The binder covers a patch of strands and loops on ribosomal RNA small subunit methyltransferase E from Buchnera aphidicola, where hydrophobic side chains lie among polar and charged ones.

Target sequence: MNYPRIYYKKKINIFSNIEITDTFNCHYLKNVLRIKYKDIIIIFNNEPIDFYTKVIKINSIITLKVIKLKNNNNISPLYIHLAQVISLNKKKMNLIIQKSTELGVKEITPIYLLNKNTKINFIKNKIIEKWKKIIISACQQCRRNNLPIINQPTELNNWFIDIKNKKEKKIIFHTNANKKIKDITCKIKNIIILMGYEKGFSNEEIQSAMKNNFHVFSLGERILKMETATIAAISILQSKYGDI

The starting design, a helical minibinder of 94 residues: GILEEMLEILKKMLEAAIKMGKNPEKYREEFVALYKELARKADASRTKDPAKKLLIRQTKEKGKELVEKSPNYSEEELEEMKEEVETFEQIANN

This is the structural model for those sequences.
Amino acid sequence: MNYPRIYYKKKINIFSNIEITDTFNCHYLKNVLRIKYKDIIIIFNNEPIDFYTKVIKINSIITLKVIKLKNNNNISPLYIHLAQVISLNKKKMNLIIQKSTELGVKEITPIYLLNKNTKINFIKNKIIEKWKKIIISACQQCRRNNLPIINQPTELNNWFIDIKNKKEKKIIFHTNANKKIKDITCKIKNIIILMGYEKGFSNEEIQSAMKNNFHVFSLGERILKMETATIAAISILQSKYGDI
Amino acid sequence: GILEEMLEILKKMLEAAIKMGKNPEKYREEFVALYKELARKADASRTKDPAKKLLIRQTKEKGKELVEKSPNYSEEELEEMKEEVETFEQIANN
């Protein structure tokens, strides 16, 4: 059975009905999925629990009754914090957000580079809301209950200040590095990775990361496009320390 | 298990709530004692199962709600509570 999965932001009380009231989900359920009375919908809300619900009323809102709980622990034991320099191409950034969510990343920080990505400031809140919708959709599709955290876009050097007290392993990827993820011998449960955009990192940006305790690693000899590099780095880390 | 025991206590609380409409003082002590036993069982649970933890916690919260509303129950509220207990039974048995 492949029941629809809908993210529900509010706390779920099993003794009460769930009401879906937002126009987006109501339209999606009624007009796209064409749900009917007594259909089953899985509701999730960041808890490791699937809430099986039955449709009991369909009008301007949709009323659901919880009928079954099932544990769902699709959470990687590896905490990956992805710091991603924002792509010059919105579609590539959207893809990175979507696929990093599917691959089990726990936290995403969009990074901008002063004097290189300054346009982002004009539509900052609208972009974040779009990325949140992409995250929710990806979680619904891949049956992931716990949404990754997405932080406000932050300038690279300000972000280094924000994380200076964090003790996690910190990796920046650069094409000229000799170290590879496979060469790490210690066990890692929490990691911060800093990934570049289409133009890569300048030498100055690499040196700044190194001053902030980032270790420089490579993803092999071929030059990967930015979205490929990010997906590959996450996949390799999940294979070595996570759930892939 | 603990969920079955808590369900039986919750059912007894609902029965006591119905009786309190007629003789509140006599049945209030029984009602409060049932809630204390419900809460004690919830607090003694050591389960790490996320779904069981949620069910135990919300059953305790429902018992507390019943105590706080007592004896001010309408016939409609009592019928709703019966349906809620039935829903809980279905969920606990699945």

All structures and outcomes here are computed, with a prediction of the interface, rather than an assay, deciding each verdict. Each trial mutates the baseline, the best design so far, and is compared with it. Residues are the binder's unless marked as the target's.

## Trial 1

A51 and L55 touch target L69, and Q58 hydrogen-bonds to the backbone of target I12 and I14. True or false: A51Q/L55I/Q58I weakens predicted binding?

Result: True, by a wide margin. Q51 and I55 still reach target L69, but I58 cannot make the hydrogen bonds. Their loss is a likely cause, though no mutation is tested alone.

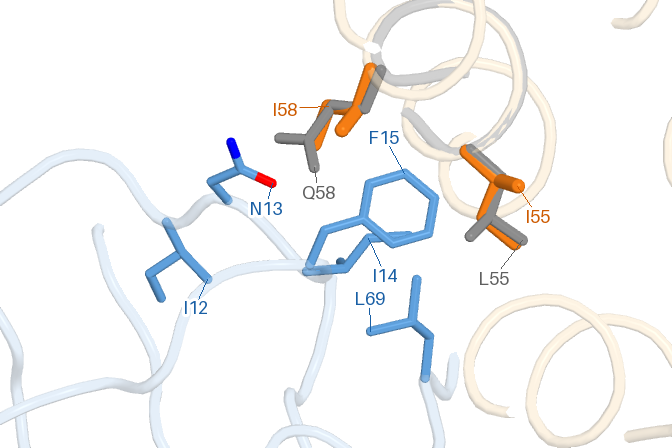
Q58I and L55I beside target I12, I14, F15 and L69, with old side chains gray, new ones orange and target residues blue. Only one of the repeated predictions is pictured each time, with dashes for its possible hydrogen bonds; the description keeps to bonds found in a majority of the models.

## Trial 2

A51 meets target L69 and N71, R57 grazes target E47, and F88 rests against target I14 and F15. Is A51L/R57L/F88M worth synthesizing for tighter binding?

Result: No, it is predicted to bind worse. L51 adds target K70 and M88 keeps its partners, while L57 has no lasting contact. Losing the arginine's charge or the aromatic ring may outweigh the added packing.

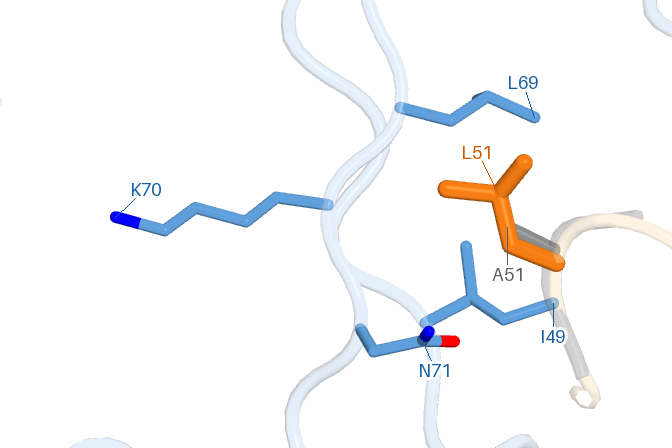
A51L with target I49, L69, K70 and N71.

## Trial 3

K36 has no stable contact, A51 touches target L69 and N71, and Q58 bonds to the backbone of target I12 and I14. Gain, loss or no change from K36E/A51V/Q58N?

Result: A predicted gain, and all three mutations enter the baseline. V51 nestles among target I49, L69, K70 and N71, N58 keeps the bond to target I14, and E36 stays unengaged. Fuller packing by a compact valine, alongside a retained amide, plausibly explains it.

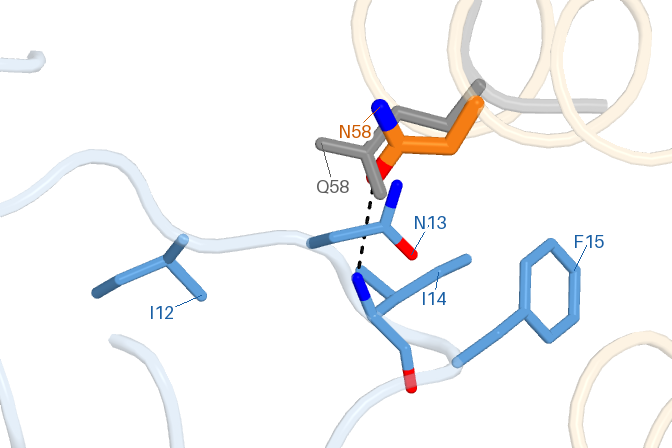
Q58N with target I12, N13, I14 and F15.

## Trial 4

V51 sits against target I49, L69, K70 and N71, and T87 against target F15. Does V51H/T87M favour or disfavour binding?

Result: It strongly disfavours predicted binding, and the binder cannot be placed reliably. Histidine may be too bulky or polar for valine's niche, but M87 could also contribute.

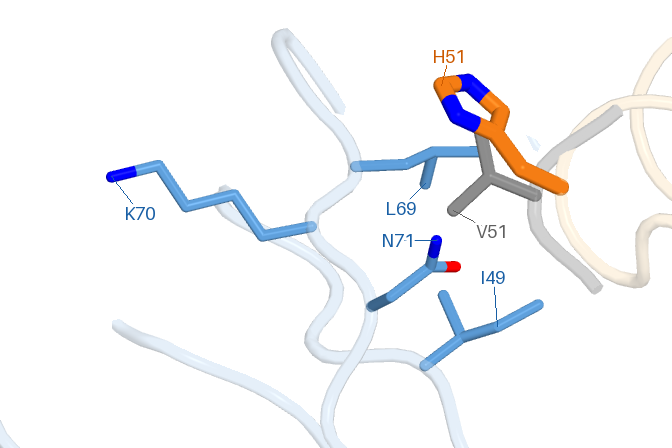
V51H with target I49, L69, K70 and N71.

## Trial 5

R57 brushes target E47, while K62 and E84 lean on target F15. Does R57E/K62L/E84M retain less affinity than the baseline?

Result: No, its predicted affinity is about the same, and the baseline stays. L62 and M84 still meet target F15, and E57 finds no regular partner. Extra hydrophobicity around that ring appears to offer little, unless the mutations offset one another.

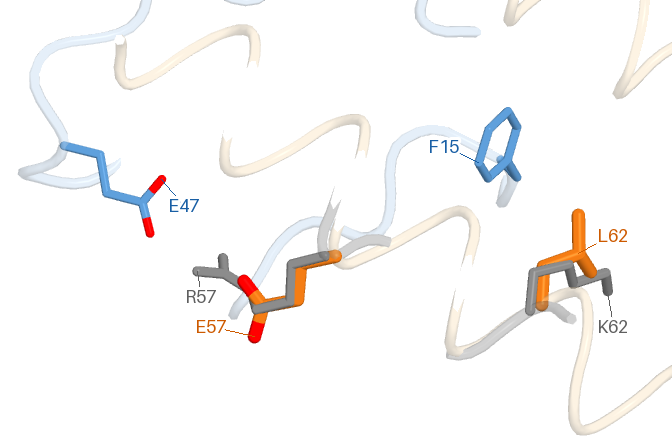
K62L and R57E with target F15 and E47.

## Trial 6

K62 lies against target F15, and Q90 just reaches target I67. By the best estimate, does K62V/Q90L strengthen, weaken or preserve binding?

Result: It weakens it greatly, by this estimate. V62 still touches target F15, but L90 has no stable contact and N94 leaves target K68. Two salt bridges also appear, so the contacts do not readily explain so large a drop.

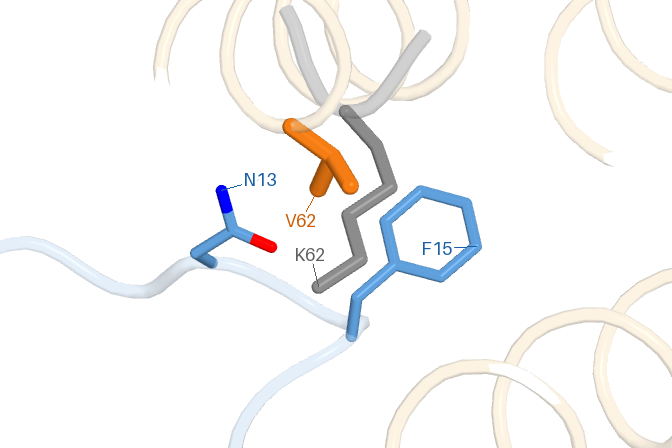
K62V with target N13 and F15.

## Trial 7

D49 hydrogen-bonds to target N71, and N58 to the backbone of target I14. True or false: D49Q/N58L makes a weaker binder?

Result: True, it is predicted to be much weaker, with no dependable binding position. Leucine's side chain cannot hydrogen-bond, echoing Q58I, and the longer Q49 may suit target N71 poorly.

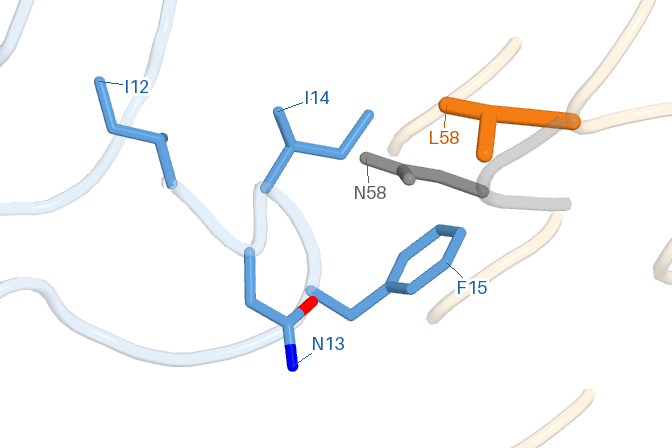
N58L with target I12, N13, I14 and F15.

## Trial 8

T59 contacts target F15, Q90 skims target I67, and I91 spans target I14 and L69. Is T59W/Q90I/I91V worth making for tighter binding?

Result: No, it is expected to bind far worse. W59 only grazes target F15, and I90 remains marginal. V91 touches target V66, I67 and L69 but loses target I14. Valine may be too short, or tryptophan too large for its site.

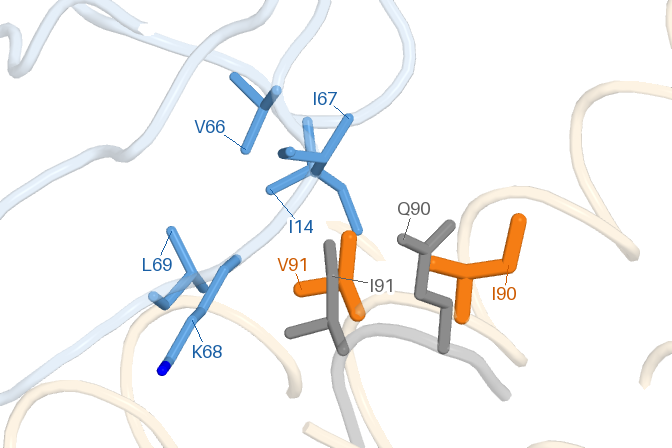
I91V and Q90I with target I14, V66, I67 and L69.

## Trial 9

L54 presses against target I49 and F51, while E77 has no lasting contact. Gain, loss or no change from L54F/E77W?

Result: A computed gain, and both mutations carry forward. F54 reaches target I12, I14, I49, F51 and L69. R57 and E61 form salt bridges with target E47 and K11 respectively, and N58 trades some packing for a hydrogen bond to target N13. W77 remains unengaged, so the ring filling a hydrophobic hollow is the likelier explanation, though it is not isolated.

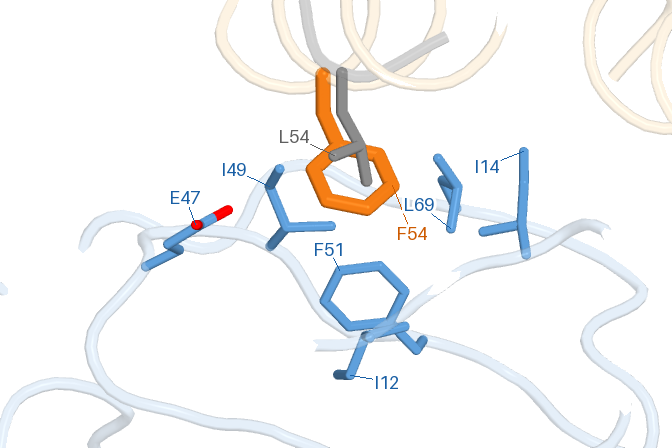
L54F with target I12, I14, I49, F51 and L69.

## Trial 10

T59 and K62 both border target F15. Does T59M/K62Y favour or disfavour binding?

Result: It heavily disfavours modelled binding. Y62 keeps contact with target F15, but M59 hardly reaches it, and F88 replaces T87 against it. I91 loses target L69. The larger side chains may disturb how helix 4 sits.

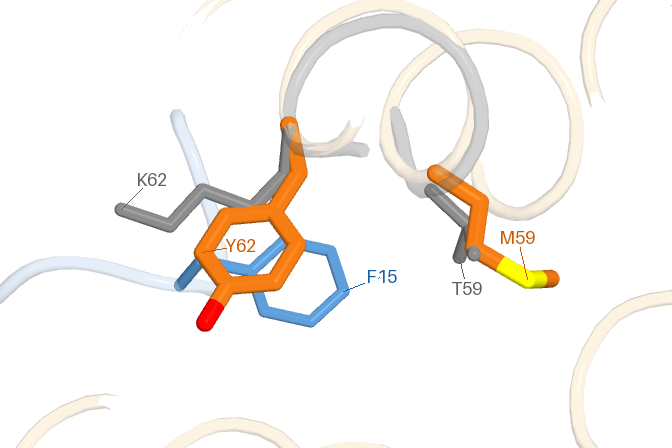
K62Y and T59M with target F15.

## Trial 11

F54 fills the hydrophobic hollow, E61 pairs with target K11, and I91 touches target I14 and L69. Does F54L/E61H/I91D retain less affinity than the baseline?

Result: Yes, far less is predicted. L54 misses target I12 and L69, H61 swaps the salt bridge for a hydrogen bond to target N13, and D91 only skims target K68 and L69. Reduced packing and a charge in a nonpolar site probably both hurt.

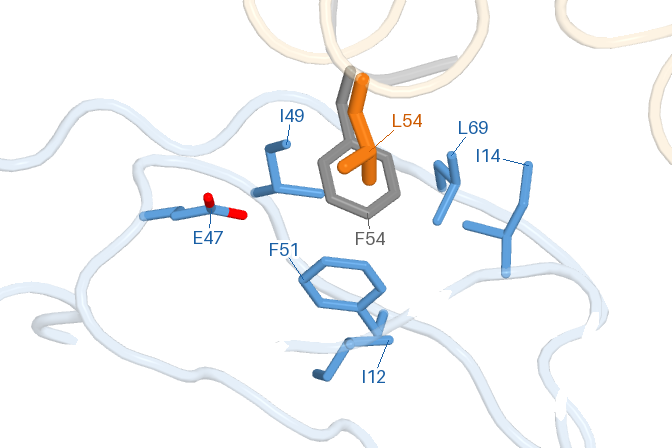
F54L with target I12, I14, I49, F51 and L69.

## Trial 12

V51's backbone bonds to target N71, N58 bonds to target N13 and I14, and K62 touches target F15. Does V51P/N58M/K62M strengthen, weaken or preserve binding?

Result: It weakens it sharply, by this estimate. All three still touch the target, but those hydrogen bonds vanish, as does the one from D49. Proline has no backbone NH and methionine no side-chain amide, which likely accounts for the loss.

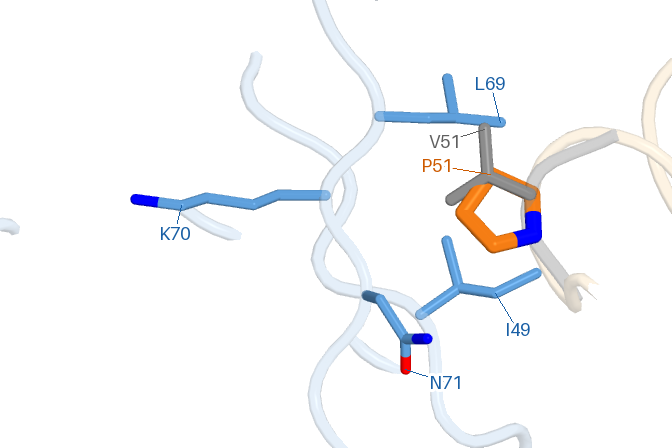
V51P with target I49, L69, K70 and N71.

## Trial 13

E84 meets target F15, Q90 target I67, and I91 target I14 and L69. True or false: E84D/Q90M/I91K weakens binding?

Result: True, with a large predicted loss. D84 keeps its contact, and K91 even adds packing and a bond to the backbone of target V66. However, M90 disengages and T87 loses its bond to target K65. Placing lysine's charge among hydrophobic residues may cost more than its contacts repay.

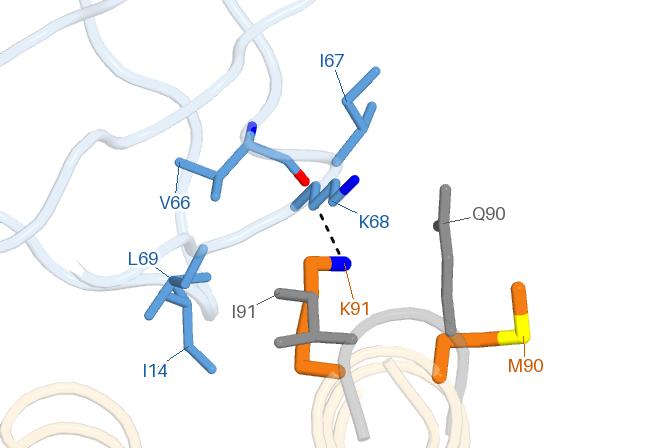
I91K and Q90M with target I14, V66, I67 and L69.

## Trial 14

P50 rests on target P48 and I49, E61 pairs with target K11, and I91 contacts target I14 and L69. Is P50K/E61R/I91T worth synthesizing for tighter binding?

Result: No, predicted binding is far worse, and no trustworthy complex emerges. R61 may repel target K11, while the other mutations put polar groups at nonpolar contacts.

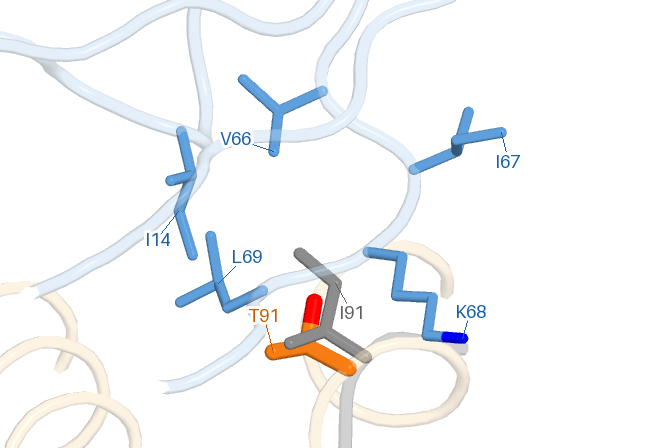
I91T, laid onto the earlier design's pose, with target I14, V66, I67 and L69.

## Trial 15

P50 touches target P48 and I49, F54 occupies the hollow, and N94 brushes target I67 and K68. Gain, loss or no change from P50G/F54M/N94F?

Result: A large computed loss. G50 exchanges its packing for a backbone bond to target N71, M54 keeps only target F51 and L69, and F94 finds no stable partner. An underfilled hollow and a floppier start to helix 3 are plausible causes.

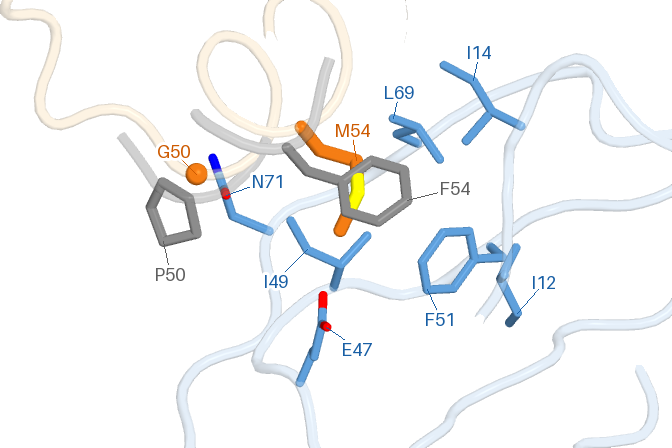
F54M and P50G with target I12, I14, I49, F51, L69 and N71.

## Trial 16

P50 lies on target P48 and I49, L55 grazes target I14, and I91 meets target I14 and L69. Does P50E/L55F/I91M favour or disfavour binding?

Result: It strongly disfavours predicted binding. The binder's placement is too uncertain for contacts to explain why, though losing proline's rigidity or crowding the interface could contribute.

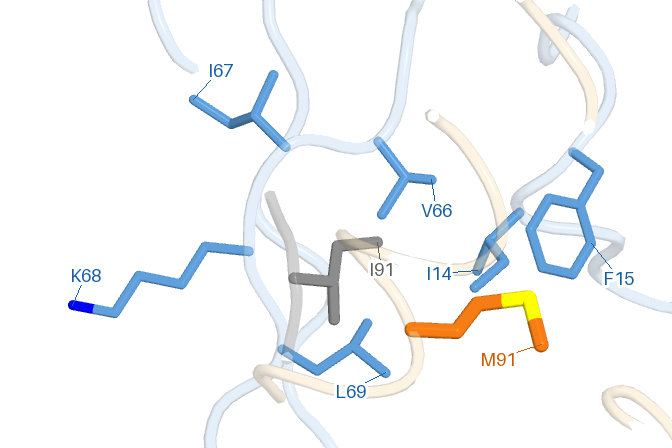
I91M, laid onto the earlier design's pose, with target I14, F15, I67 and L69.

## The best design

The trial 9 variant, K36E/A51V/L54F/Q58N/E77W relative to the start, is the best overall and is predicted to bind far better than the starting design.

Its sequence: GILEEMLEILKKMLEAAIKMGKNPEKYREEFVALYEELARKADASRTKDPVKKFLIRNTKEKGKELVEKSPNYSEEWLEEMKEEVETFEQIANN

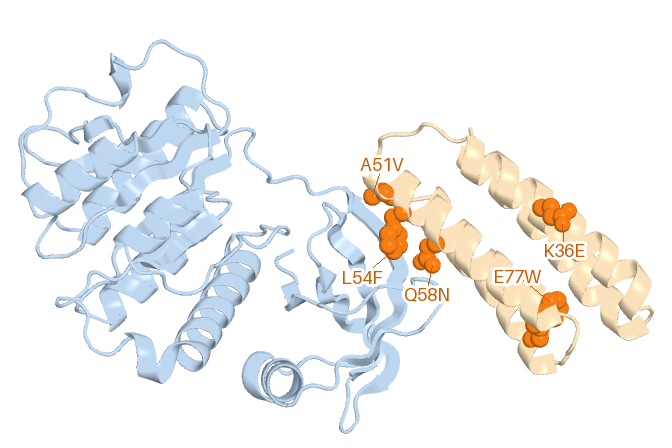
The final complex, with the target pale blue, the binder pale orange and the mutated side chains as orange spheres.

## What does this target want from a binder?

The predictions favour a closely fitted hydrophobic centre: an aromatic ring at 54 among target I12, I14, I49, F51 and L69, a compact valine at 51, proline at 50, and isoleucine at 91 across target I14 and L69.

Around it they favour polar partners. N58 offers a small amide to target N13 and the backbone of target I14, while D49 and the backbone of V51 engage target N71. R57 and E61 complement target E47 and K11, and T59, K62, E84 and T87 surround target F15.

Because mutations come in groups, the warnings are inferences. The predictions argue against nonpolar residues at 58, histidine or proline at 51, smaller side chains at 54, bulk at 59, and replacing P50 or I91, even when the replacement makes more contacts.